# Mutating a minibinder against a bacterial DUF302 domain-containing protein

Target sequence: MEGLTSIRSRFGPKETMDRLEAEIRAQGMTVFARIDHAAGAAEVGLTLPPTELIIFGNARAGTPLMQSAQTVGIDLPLKALVWEDTAGTTWLSYNEPGWIAQRHRVDANAEQVVSKMAAALSAMSRKAADSQ

Starting binder, 94 residues: SSAAETAKENAGLTPEQIHEKSKRQDADRQAKDIRIGFKHLMKHGDLSEPQDLKNFYYAYGYAKKLVKREKGKHKDANALLAEMDEVVKKLKAA

Modelled complex:
């Protein structure tokens, strides 16, 4: 899927998410929310395999993008999804910062910020999933 | 937050112990979520309605997968599946 990175996790949904949150916090970022979509489905009589969103970031990274194109704020803070597919495989997915920047026509001058965000997401995600 | 509570709960555990604990917690959460959805559907739904029937069988399929994955050793998942089996029996008898 264009603009979405998905990596396979060697761990289950809870362990993957706990490891990811630890990496996010180790990077000095704020965790704004965790949204458990499977629990939400259960509350209305539906079943969804594990599907949990984490919303995180910091103003130092996000503000230059929004100064270039304020509409970026609809796609920030950053988000990652830990979910289990029908085969029982755990995945970690996130929107690519480069795709977000391109979607909002963020200035080329912010390219280094976008690149750093992408590298950080990749590194945190690989560590959380223990992906090599 | 949840990370702070997890770190406190895991103090003194080896990585292997944390991994096994996390697997149990995933199974517990899945059984709980399926049961909550099942109870909601039985209380507020109507299995003669096509969409509610589809939702029931989707949940039933996941309960069976969970019991199989846990090799029949997860008490809450086993009990959940047994209750859902009784609903299936009633549906087939009608």
């Amino acid at each position: 899927m264009e603009g979405l990175t998905s990596i396979r996790s060697r761990f289950g949904p809870k362990e993957t998410m706990d490891r990811l949150e630890a990496e996010i916090r180790a990077q000095g970022m704020t965790v704004f929310a965790r949204i458990d979509h499977a629990a939400g489905a259960a509350e209305v009589g539906l079943t969804l395999p594990p599907t949990e969103l984490i919303i995180f970031g910091n103003a130092r990274a996000g503000t230059p993008l929004m100064q270039s194109a304020q509409t970026v704020g609809i796609d920030l803070p950053l988000k990652a999804l830990v979910w289990e597919d029908t085969a029982g495989t755990t995945w970690l997915s996130y929107n690519e910062p480069g795709w977000i920047a391109q979607r909002h026509r963020v200035d080329a001058n912010a390219e280094q910020v976008v690149s750093k965000m992408a590298a950080a997401l990749s590194a945190m995600s690989r560590k959380a999933a223990d992906s090599q | 937050s949840s990370a702070a509570e997890t770190a406190k709960e895991n103090a003194g555990l080896t990585p292997e112990q944390i991994h096994e604990k996390s697997k149990r917690q995933d199974a517990d959460r899945q059984a709980k979520d399926i049961r909550i959805g099942f109870k909601h559907l039985m209380k507020h739904g109507d299995l003669s309605e096509p969409q509610d029937l589809k939702n029931f069988y989707y949940a039933y399929g996941y309960a069976k997968k969970l019991v199989k994955r846990e090799k029949g050793k997860h008490k809450d998942a086993n009990a959940l599946l047994a209750e859902m089996d009784e609903v299936v029996k009633k549906l087939k008898a009608a």

The site on the target includes a helix bearing Pro13, Lys14 and Glu15, the strand residues Asp36, Glu52 and Glu84, and an alanine-rich helix leading into a loop from Gly45 to Pro50. The binder meets it mainly through its second and third helices.

All structures and binding effects here are computed by a model, not measured. Each step mutates the current lead, the best design so far, and is compared with it.

## G37A

Binder Gly37, in the second helix, only grazes target Ala42, Gly45 and Leu46. What does a methyl group change?

The design ranks higher and becomes the current lead. Ala37 rests against target Ala42 and Gly45, probably filling a small gap while steadying its own helix.

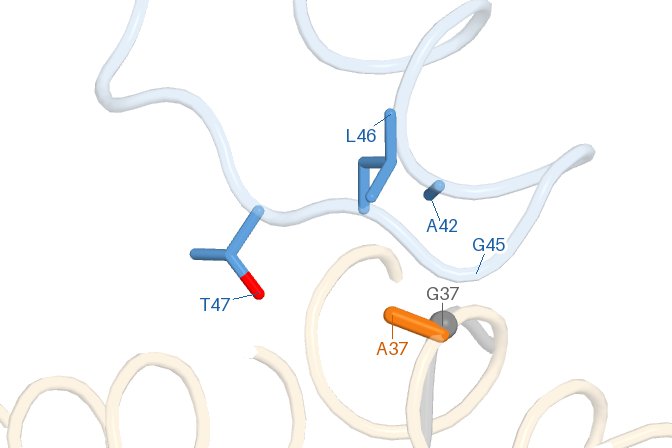
G37A, with the old residue gray, the new one orange, and target Ala42, Gly45, Leu46 and Thr47 blue. Only one of the repeated predictions is pictured each time, with dashes for its possible hydrogen bonds; the discussion ignores those that don't recur across predictions.

## D33K

Binder Asp33, in the second helix, touches target Ala42 and lies near the similarly charged Asp36. What if its charge is reversed?

Predicted affinity falls sharply. Lys33 forms a salt bridge with target Asp36 and trades Ala42 for Ala38 and Ala39, so pairing charges seems insufficient here.

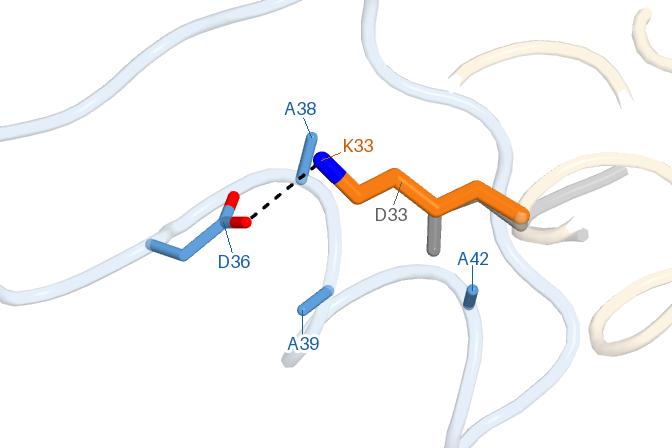
D33K beside target Asp36, Ala38, Ala39 and Ala42.

## Y62E

Binder Tyr62, in the third helix, lies against target Thr47 and Pro49. How does glutamate fare there?

It comes out behind in the prediction. Glu62 hardly reaches either residue, suggesting that this loop prefers a broad ring to a flexible acid.

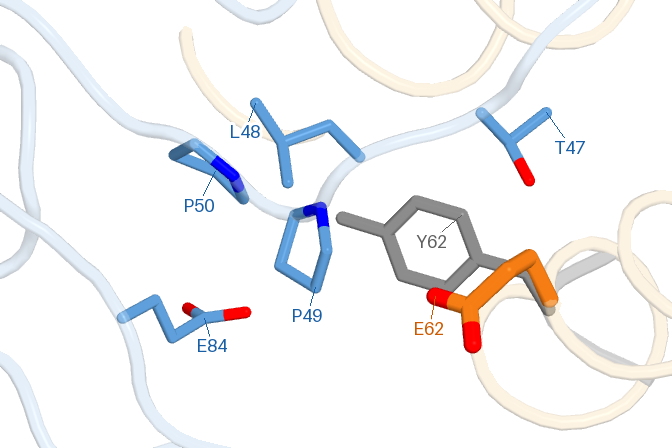
Y62E with target Thr47, Pro49 and Pro50.

## D26H

In the second helix, binder Asp26 contacts target Pro13 and Lys14 and hydrogen-bonds to the Lys14 backbone. What happens with histidine?

The design ranks far lower, and its placement on the target is uncertain. A small carboxylate suits the exposed backbone at the start of a helix, a role histidine may fill poorly.

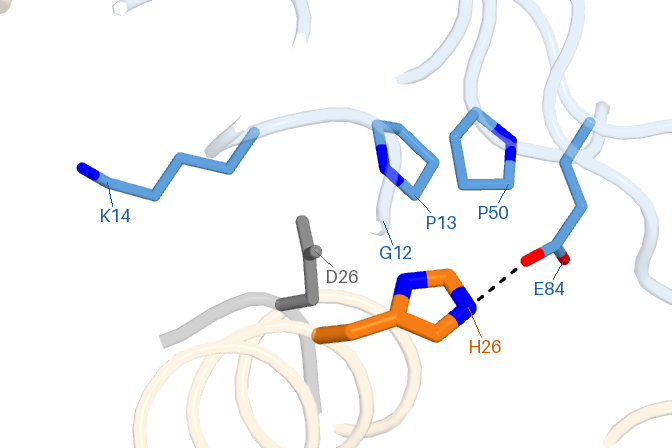
D26H near target Gly12, Pro13 and Lys14.

## S2F+S22H+D26T+Y58N

Binder Ser2 hydrogen-bonds to target Arg34, while binder Ser22, Asp26 and Tyr58 meet target Glu15, the Pro13–Lys14 pair and Thr47, respectively. What follows from replacing all four?

Binding is predicted to be much weaker. With no reliable model of the complex, new contacts cannot be read, and no single mutation can be blamed.

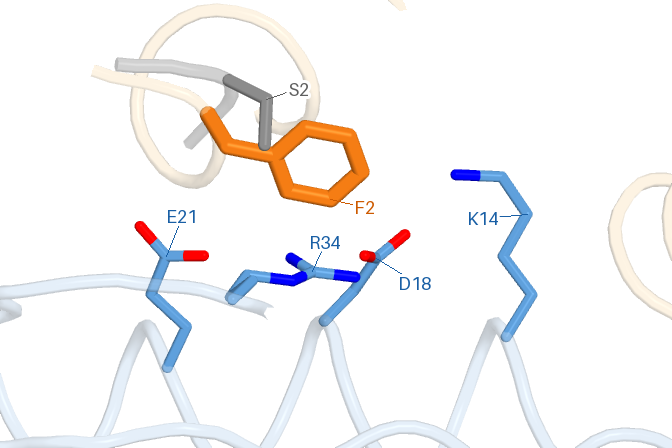
S2F with target Lys14, Asp18, Glu21 and Arg34.

## S22Q+Q25E+D33Y+R69E

Binder Ser22, Gln25 and Asp33 touch target Glu15, Lys14 and Ala42, respectively, and binder Arg69 brushes target Glu84. How does this combination compare?

It underperforms badly in silico. Gln22 stays on target Glu15, Glu25 pairs with target Lys14, and Tyr33 hydrogen-bonds to target Asp36. However, Glu69 has no lasting partner, binder Asp26 leaves target Pro13, and binder Arg29 nears the positive target Arg34. Any of these might contribute.

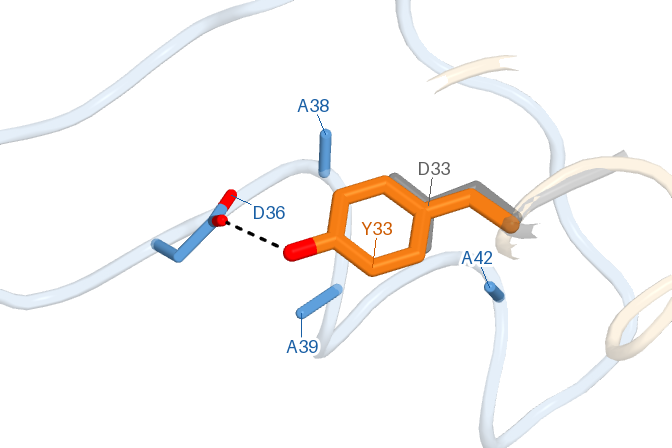
D33Y, one of the four mutations, with target Asp36, Ala38, Ala39 and Ala42.

## A59T

Binder Ala59, in the third helix, just reaches target Thr47. Does threonine make a difference?

The ranking is essentially unchanged, so the current lead stays. Thr59 hydrogen-bonds to target Thr47, perhaps only repaying the cost of displacing water.

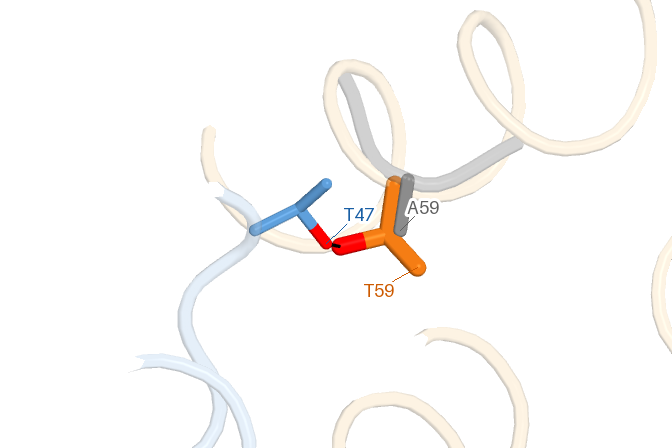
A59T next to target Thr47.

## L41N

Binder Leu41, in the second helix, skims target Gly45. What does a polar replacement do?

Predicted affinity holds about level, and the mutation is not kept. Asn41 makes no stable target contact and binder Ser2 loses its bond to target Arg34, suggesting both contacts are peripheral.

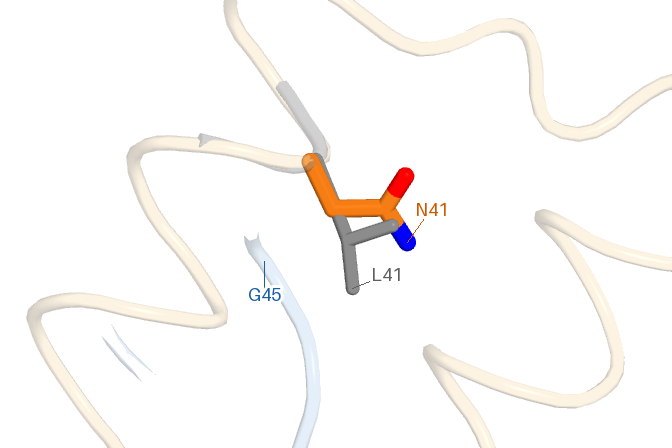
L41N near target Gly45.

## D33Y

Binder Asp33 still sits by target Asp36 and Ala42. What does tyrosine do on its own?

It outperforms the current lead in silico and is carried forward. Tyr33 hydrogen-bonds to target Asp36 and lies across that residue, Ala38, Ala39 and Ala42. It likely relieves charge repulsion while covering the alanine patch. The earlier setback with D33Y therefore depends on the accompanying mutations.

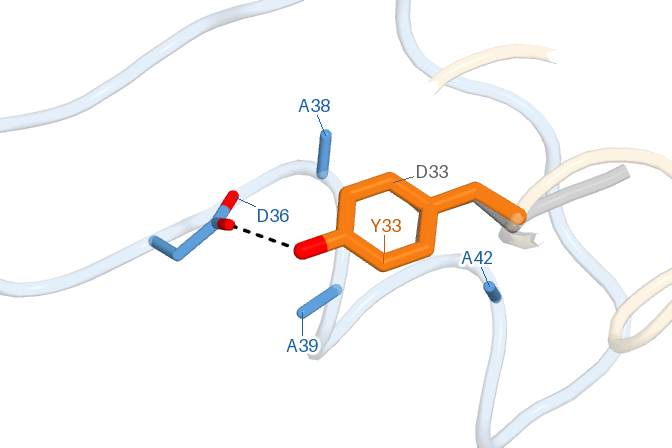
D33Y with target Asp36, Ala38, Ala39 and Ala42.

## S1P+L41A+N55D+Y62F

Binder Ser1 and Leu41 lightly touch target Glu21 and Gly45, respectively. Binder Asn55 rests on target Leu46, and binder Tyr62 on target Thr47 and Pro49. Where does this set land?

It ranks far lower. Phe62 keeps the ring's contacts, but Pro1 and Ala41 have no steady partners, and Asp55 only grazes target Gly45 and Leu46. A charge beside that leucine may be costly, though this step cannot isolate it.

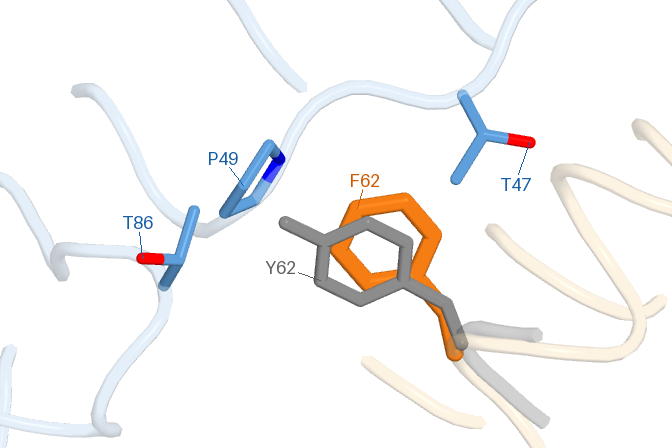
Y62F with target Thr47, Pro49 and Thr86.

## Q30R

Binder Gln30, in the second helix, leans on target Pro50. What about a longer, positive side chain?

The prediction is roughly a tie, leaving the current lead in place. Arg30 keeps that contact and adds a salt bridge to target Glu84, possibly offset by binder Asp26 losing touch with target Pro13.

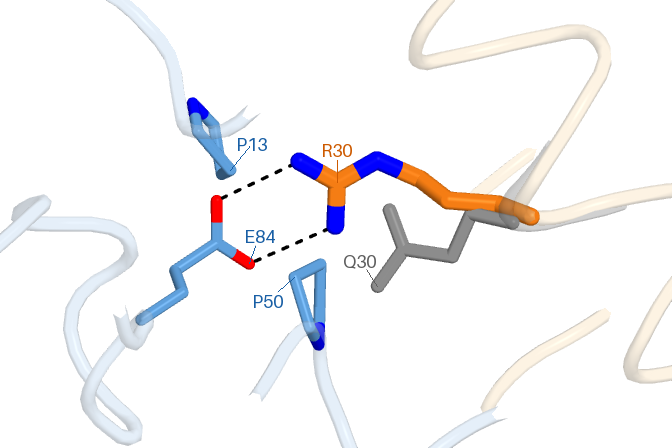
Q30R among target Pro13, Pro50 and Glu84.

## Y33F

Binder Tyr33 covers the target's alanine patch and hydrogen-bonds to target Asp36. What if its hydroxyl goes?

Predicted affinity falls. Phe33 covers the same residues without that bond, which suggests the hydroxyl contributes. Binder Arg29 also switches its salt bridge from target Glu52 to Asp36.

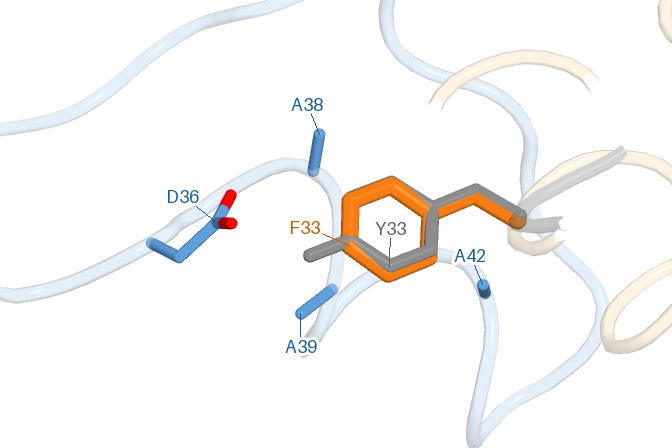
Y33F beside target Asp36, Ala38, Ala39 and Ala42.

## A59L

Binder Ala59 has only marginal contact with target Thr47. How does leucine compare?

The design is predicted to bind more weakly. Leu59 does settle against target Thr47, so the contacts do not explain the loss.

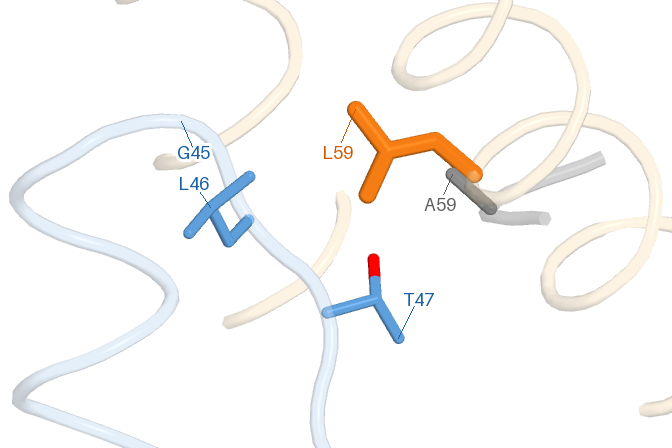
A59L with target Gly45, Leu46 and Thr47.

## H19I+Q30N+H40I+K65S

Binder His19 hydrogen-bonds to target Glu15, and binder His40 to the backbone of target Glu43 while touching Val44 and Gly45. Binder Gln30 meets target Pro50, and binder Lys65 brushes target Thr86. What comes of changing them together?

The design ranks about the same and is set aside. Ile19 finds target Phe11, Asn30 keeps target Pro50, Ile40 contacts target Glu43 and Gly45, and Ser65 has no steady partner. New contacts may balance the lost hydrogen bonds.

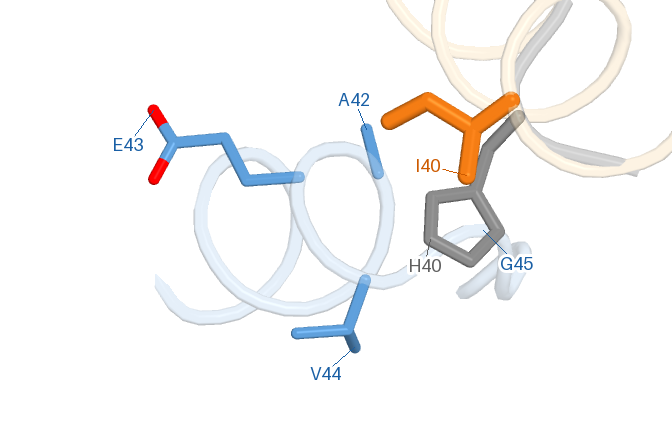
H40I with target Ala42, Glu43, Val44 and Gly45.

## Q30R+K39R+H40F+A63L

Binder Gln30 touches target Pro50, and binder His40, in the second helix, meets target Glu43 through Gly45. Binder Lys39 and Ala63 make no persistent target contact. How does this group fare?

It comes out ahead in the prediction and becomes the current lead. Arg30 forms a salt bridge with target Glu84, and Phe40 lies over target Glu43, Val44 and Gly45, while Arg39 and Leu63 still lack steady target contacts. Since Q30R alone changes little, the gain probably needs at least one of the others.

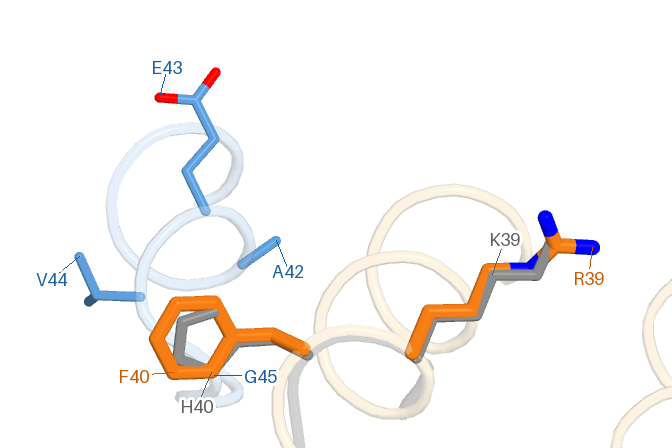
H40F+K39R with target Ala42, Glu43, Val44 and Gly45.

## Y33R

Binder Tyr33 spans target Asp36 and the alanine patch. What does arginine do in its place?

Predicted affinity falls steeply, although Arg33 forms a salt bridge with target Asp36 and touches all three alanines. As with lysine, a flexible cation seems poorly suited to this largely nonpolar spot.

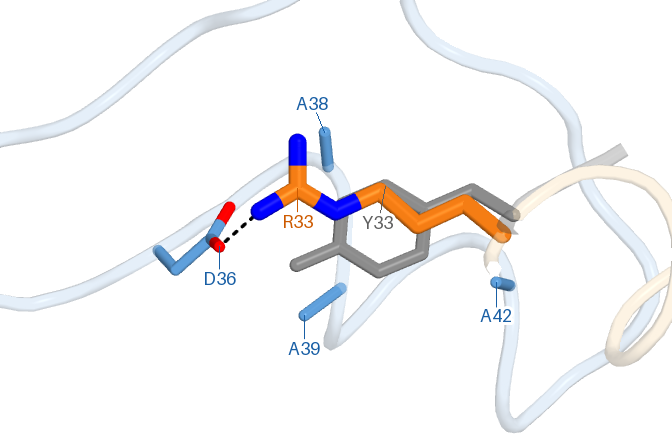
Y33R beside target Asp36, Ala38, Ala39 and Ala42.

## S22H

Binder Ser22, in the second helix, sits against target Glu15. What is the effect of histidine alone?

The design underperforms by a wide margin in silico. His22 reaches target Lys14 and Glu15, but binder His19 loses its packing against target Glu15, and binder Arg29 its salt bridge to target Asp36. The larger side chain may disturb how the helix sits.

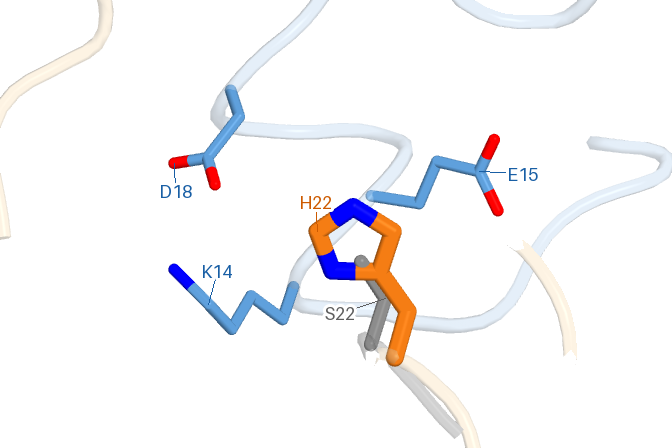
S22H near target Lys14, Glu15 and Asp18.

## The final design: Q30R+D33Y+G37A+K39R+H40F+A63L

The best design overall is: SSAAETAKENAGLTPEQIHEKSKRQDADRRAKYIRIAFRFLMKHGDLSEPQDLKNFYYAYGYLKKLVKREKGKHKDANALLAEMDEVVKKLKAA

It ranks far higher than the start, and its interface is modelled with confidence.

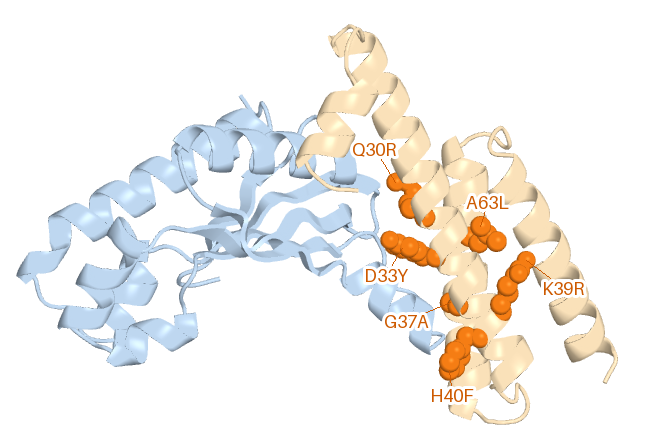
The final complex, with the target pale blue, the binder pale orange and the mutated side chains as orange spheres.

## What this target wants

The predictions favor an interface carried by the binder's second helix. Position 33 does best with tyrosine, its ring on the target's alanines and its hydroxyl at target Asp36. Alanine suits position 37 near target Gly45, aspartate position 26 at the target's Lys14 backbone, and small serine position 22 against target Glu15. On the third helix, tyrosine at 62 is favored over glutamate against target Thr47 and Pro49.

The best-ranked binder also sets Arg29 and Arg30 against the target's acidic strand residues and Phe40 over target Glu43 through Gly45, though none is shown to help alone.

The predictions argue against lysine or arginine at binder position 33, histidine at 22 or 26, and leucine at 59. An added salt bridge or hydrogen bond does not by itself ensure higher predicted affinity.